Mutations in a minibinder against the DRBM domain of Rhizobium etli ribonuclease 3

The target is the double-stranded RNA-binding motif (DRBM) domain of ribonuclease 3 from Rhizobium etli. The site spans two strands, their adjoining loops and nearby helical residues.

Target sequence: DAKTELQEWSHAKFGVTPLYRVDERSGPDHDPRFKVTVEVAGIKPETGVERSKRAAEQVAATKMLEREGI

Starting minibinder, 89 residues: PKEDFEEVLREVKRKALAFYKYKREEDPDIDIEEFARDFVELFLENRFDDRAHEYFGPRADDPEFWEDYARRLAERVVEALREYRRRTQ

A model of the two together, with the target as the first chain:
């Protein structure tokens, strides 16, 4: 689970847990889009876009893990 | 689960200080009051998310409750961040 992996890494490296912000919700009710940003103190944020808030959070976490080489 | 304002405050203060340290390096002109207000809002969304009813019951649906709860936390966070800034000049 990417969110769990990011939480463990963030805590170990920076002593904080990630925070997720919903930047935008768009699209019709039956096909929504959520843009989410994950923030970890000390590094550049990442974003994810998906059909649910939880899925967008996982995408953002996955991108951050990949960017950071984890 | 029972809400405990002082426990929530301790958590948000610790996290706000951690983020403020790095944010000030990026933006030396950052407004502590604005930062604290925005940070508290973000923190509460992450801390309680879809479980707010478990902690606050029907009050979780009341926008005035959240405005007051967030304001009270933010005031205390501002206090802590200003103290930190004074001590690290």
């Amino acid at each position: 689970d990417a969110k769990t992996e990011l939480q463990e890494w963030s805590h170990a490296k920076f002593g904080v847990t990630p925070l997720y912000r919903v930047d935008e919700r768009s699209g019709p009710d039956h096909d929504p889009r959520f843009k989410v940003t994950v923030e970890v103190a000390g590094i550049k944020p990442e974003t994810g876009v998906e059909r649910s808030k939880r899925a967008a959070e996982q995408v953002a976490a996955t991108k951050m893990l990949e960017r950071e080489g984890i | 689960p029972k809400e405990d304002f002082e426990e929530v405050l301790r958590e948000v203060k610790r996290k706000a200080l951690a983020f403020y340290k790095y944010k000030r390096e990026e933006d030396p002109d950052i407004d502590i009051e604005e930062f604290a207000r925005d940070f508290v809002e973000l923190f509460l969304e992450n801390r309680f998310d879809d479980r707010a009813h478990e902690y606050f019951g029907p009050r979780a649906d009341d926008p005035e409750f959240w405005e007051d709860y967030a304001r009270r936390l933010a005031e205390r966070v501002v206090e802590a961040l200003r103290e930190y800034r004074r001590r690290t000049q």

All structures and effects on binding described here are computed, and none has been tested by experiment.

In the starting design, the binder's first helix presents R14, K15, F19 and Y22, mainly to the target's loops. Its second helix lays F39, L42 and N46 against the strand carrying target L19, Y20 and R21. In the following binder loop, D49 and D50 face a basic patch formed by target K53 and R54. Each design is made from, and compared with, the best design so far.

The first design carries F19A, and predicted affinity falls sharply. Binder F19 rests against target L19, E39, V40 and A41, whereas the alanine variant has no reliable bound position. A methyl group probably leaves most of the space occupied by the ring unfilled.

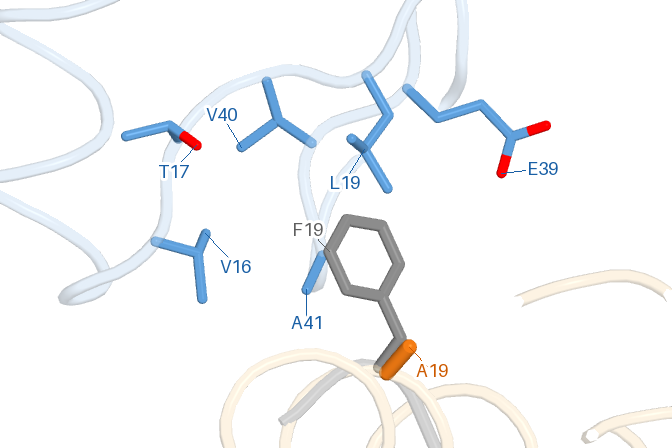
F19A is overlaid on the earlier design's pose, with the old side chain in gray, the new one in orange, and target residues including L19, E39, V40 and A41 in blue. Dashes in these pictures mark polar contacts in a single prediction; the discussion ignores those that don't recur across predictions.

With D49V, the binder is much less likely to bind, by the model. The loop aspartate forms salt bridges with target K53 and R54, and with valine the complex is no longer modelled with confidence. Valine has no charge to offer these basic side chains, which may account for the loss.

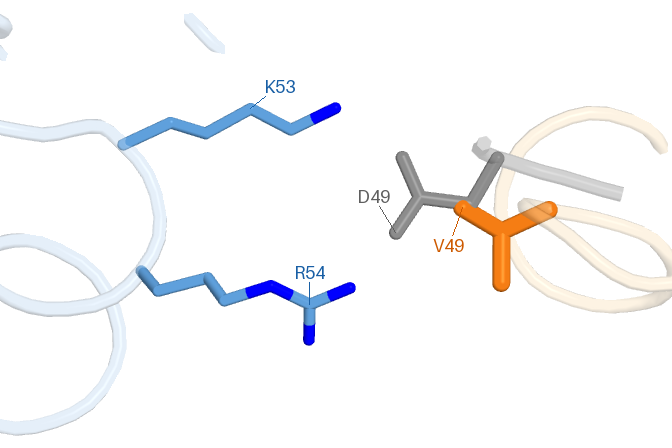
D49V is shown beside target K53 and R54.

F19Y raises predicted affinity. The ring still lies against target L19 and A41 and now meets V16, while its packing with E39 and V40 drops away. Tyrosine also forms hydrogen bonds to the backbone of target T17 and E39, which the phenylalanine side chain cannot do. These appear to outweigh the hydrogen bonds lost from binder R14 to target G15 and from binder K15 to target T17. F19Y is carried forward.

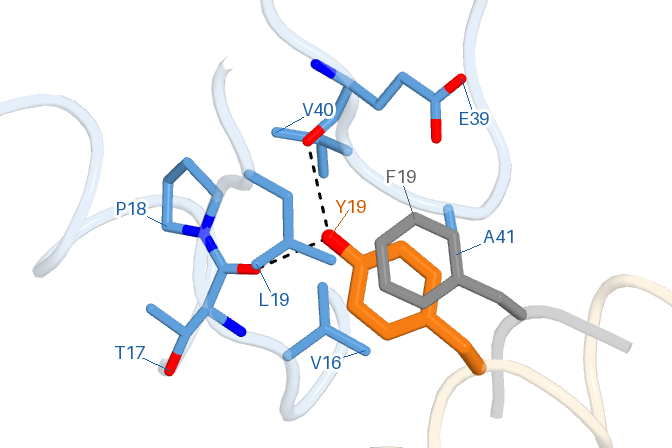
F19Y is shown among target V16, T17, L19, E39, V40 and A41.

Adding D49M to this design lowers predicted affinity greatly. The salt bridges to target K53 and R54 cannot form, and no dependable binding arrangement emerges. Long, flexible methionine fares as poorly as short, branched valine, suggesting that the missing charge matters more than shape.

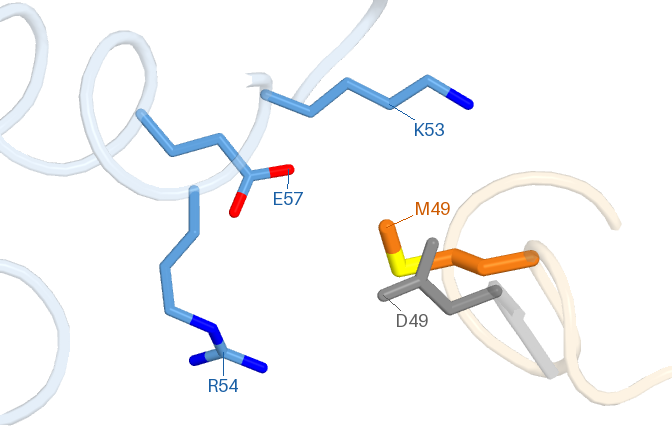
D49M is shown with target K53, R54 and E57.

The next mutation, L42T, causes a large fall in predicted affinity. From the binder's second helix, L42 leans on target L19 and R21, but the threonine variant cannot be placed reliably. Being shorter and more polar, threonine probably covers the target leucine and the aliphatic stem of the arginine less well.

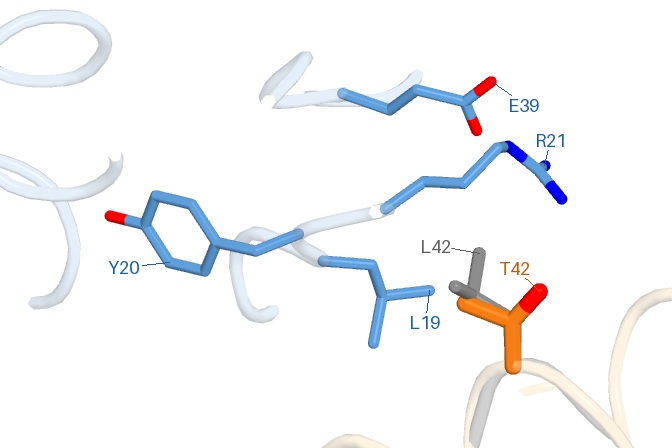
L42T is overlaid on the earlier pose, near target L19, Y20, R21 and E39.

By the model, N46G makes binding far less likely. Binder N46 sits against target L19 and Y20 and hydrogen-bonds to the Y20 backbone, whereas with glycine the binder's position is uncertain. Glycine removes the amide that can pair with the strand, and it may also loosen the second helix.

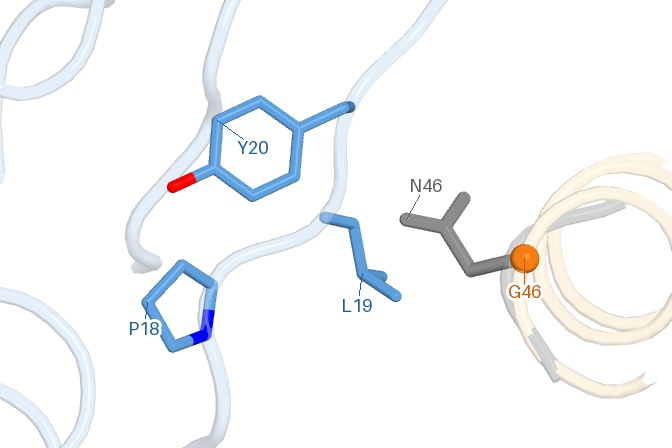
N46G is overlaid on the earlier pose, beside target P18, L19 and Y20.

For L42Q, predicted affinity drops steeply. The leucine's contacts with target L19 and R21 give way to a complex that the model cannot define. Glutamine has more reach than threonine, so length alone seems insufficient, and its polar end is probably a poor partner for this nonpolar surface.

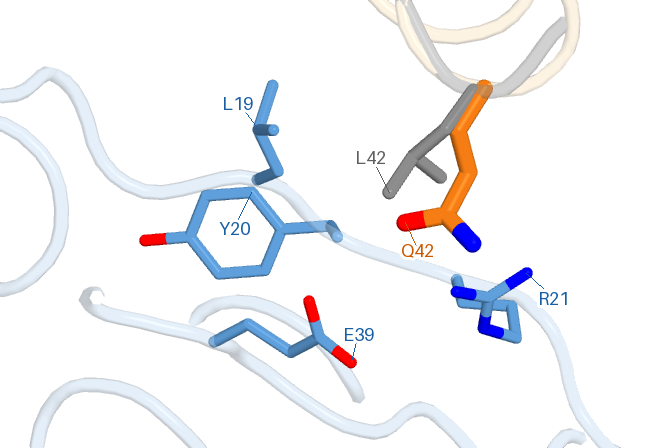
L42Q is overlaid on the earlier pose, with target L19, Y20, R21 and E39.

The N46S design is much less likely to bind, by the model, and has no trustworthy bound position. Serine can form hydrogen bonds, but it may be too short to reach the backbone of target Y20 while also touching L19, as asparagine does.

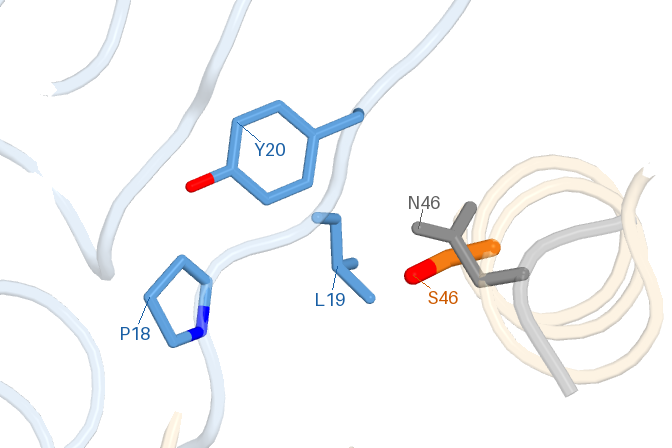
N46S is shown next to target P18, L19 and Y20.

L42Y brings a steep fall in predicted affinity. No convincing interface replaces the one in which leucine meets target L19 and R21. The rigid ring may be too bulky here. Together with threonine and glutamine, this suggests that the position depends on both the size and the nonpolar character of leucine.

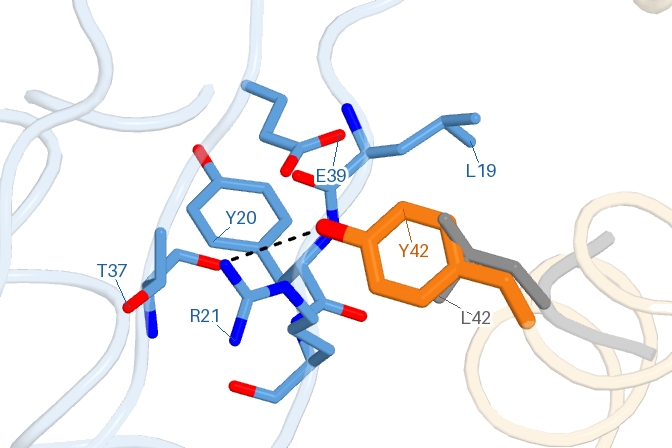
L42Y is shown with target L19, Y20, R21, T37 and E39.

Predicted affinity falls with D50S. The aspartate's salt bridge to target R54 is lost, and serine makes no lasting contact, although binder Y19 gains packing against target V40. The penalty is smaller than at binder position 49, perhaps because D49 is still available to pair with the basic patch.

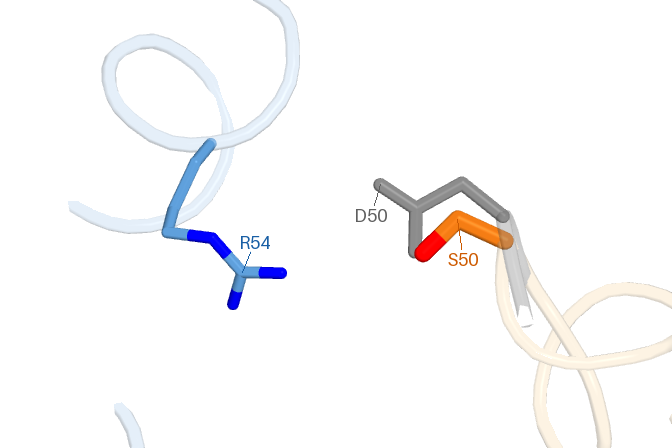
D50S is shown beside target R54.

The double mutation I30V/E41D leaves predicted affinity essentially unchanged. Neither binder position 30, in a loop, nor position 41, in the second helix, engages the target consistently before or after these conservative changes. The pair is not retained, and the F19Y design remains the best design so far.

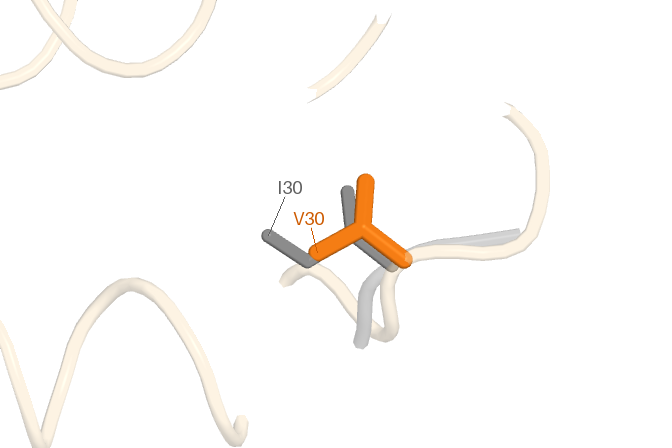
I30V is shown with no target residue near enough to be drawn.

Y19H makes the design less likely to bind, by the model. Histidine keeps contact with target V16 and A41 but loses the packing on L19 and the backbone hydrogen bonds to T17 and E39. Its smaller ring probably cannot place a polar group as far out as the tyrosine hydroxyl.

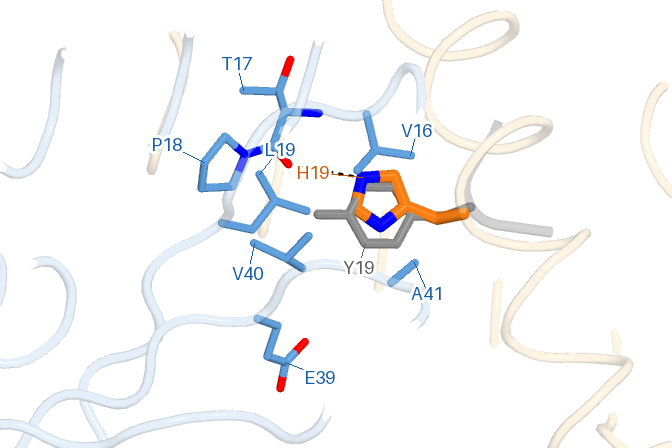
Y19H is shown among target V16, T17, L19, E39 and A41.

With Y19K, predicted affinity falls a long way. The model finds no reliable placement for the binder once the tyrosine's packing and backbone hydrogen bonds are removed. Lysine lacks a flat ring, and its charge is likely to be unwelcome between target V16, L19 and A41.

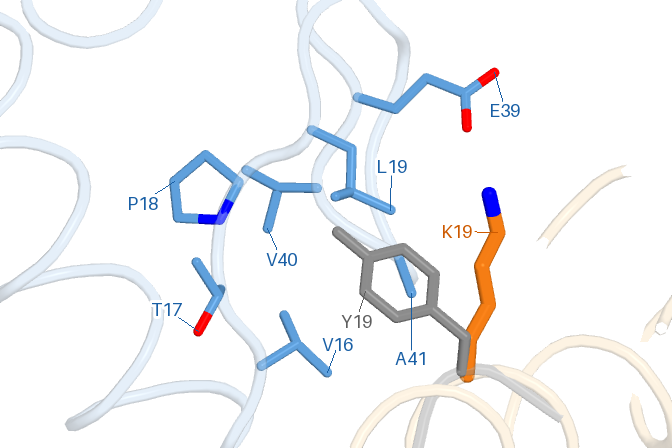
Y19K is overlaid on the earlier pose, among target V16, T17, L19, E39 and A41.

A18W, in the first helix, sharply reduces predicted affinity. Alanine only grazes target G15 and V16, whereas tryptophan presses against F14 and V16 and hydrogen-bonds to the F14 backbone. Binder K15 also regains its hydrogen bond to target T17, and binder Y19 adds contact with target V40. These gains do not explain the outcome, though so large a ring may be costly to accommodate.

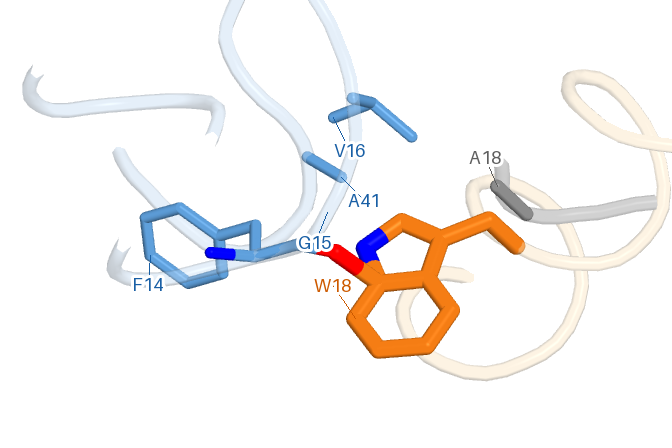
A18W is shown with target F14, G15, V16 and A41.

Predicted affinity rises with K15E/I30V. Binder K15 only brushes target T17, but E15 lies against V16 and T17 and hydrogen-bonds to both the backbone and the side chain of T17. Binder Y19 also gains contact with target V40, while position 30 still has no stable contact. A carboxylate can accept hydrogen bonds from a backbone amide and a threonine hydroxyl, so K15E is the likelier cause, although it is not tested alone. Both mutations are carried forward.

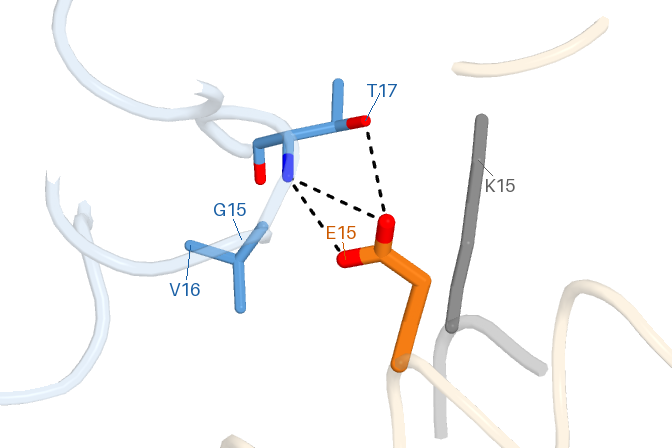
K15E is shown beside target G15, V16 and T17.

The A18V design is more likely to bind, by the model. In the best design so far, alanine makes only glancing contact with target V16 and A41, whereas valine packs against V16. A modest increase in nonpolar volume seems to fill a gap without the bulk of tryptophan. A18V is retained.

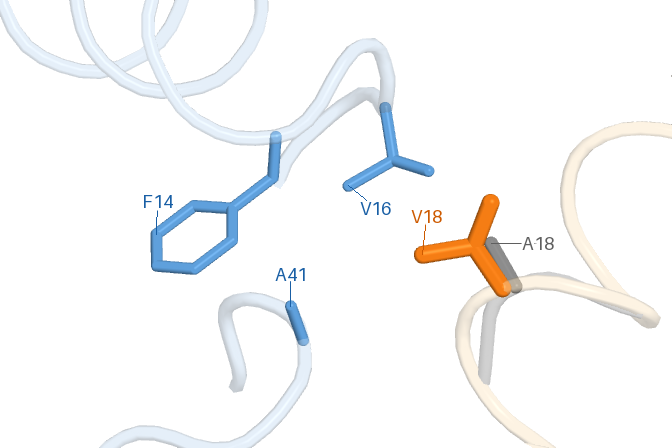
A18V is shown with target F14, V16 and A41.

N46I lowers predicted affinity by a wide margin. Isoleucine still touches target L19 but loses both the packing and the backbone hydrogen bond with Y20. Contacts also disappear between binder Y22 and target F14, binder L42 and target L19, and binder D49 and target K53. Taken with glycine and serine, this suggests that the asparagine amide helps align the wider interface. N46 is kept.

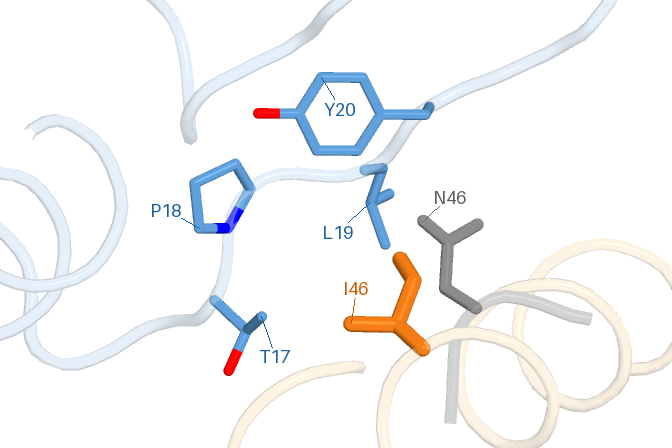
N46I is shown near target T17, P18, L19 and Y20.

The best design overall carries K15E/A18V/F19Y/I30V. Its predicted affinity is far above that of the starting design, and its interface is modelled with confidence.

Final sequence: PKEDFEEVLREVKREALVYYKYKREEDPDVDIEEFARDFVELFLENRFDDRAHEYFGPRADDPEFWEDYARRLAERVVEALREYRRRTQ

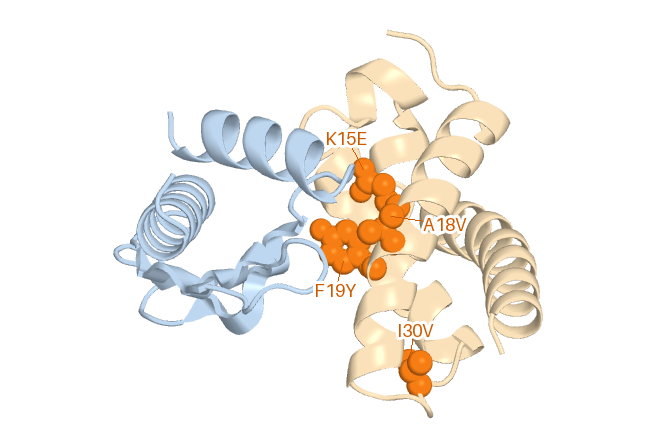
The whole final complex is shown with the target in pale blue, the binder in pale orange, and the side chains that differ from the start as orange spheres.

Against this target, the predictions favor close packing around target V16, L19 and A41, combined with hydrogen bonds to the nearby backbone. On the binder's first helix, tyrosine at position 19 supplies both, reaching the backbone of target T17, E39 and A41 in the final model. A compact nonpolar side chain such as valine suits position 18, and an acceptor such as glutamate probably suits position 15. Further along the binder, the predictions favor leucine at 42 against target L19 and R21, asparagine at 46 for the backbone of target Y20, and aspartates at 49 and 50 opposite the basic patch, with 49 the more sensitive. Binder R14, Y22 and F39 also contact the target, but no alternatives are tested there.

The changes to avoid, by the model, are alanine, lysine or histidine at binder position 19, a ring as large as tryptophan at 18, polar or bulky aromatic side chains at 42, loss of the amide at 46, and loss of the negative charge at 49 or 50.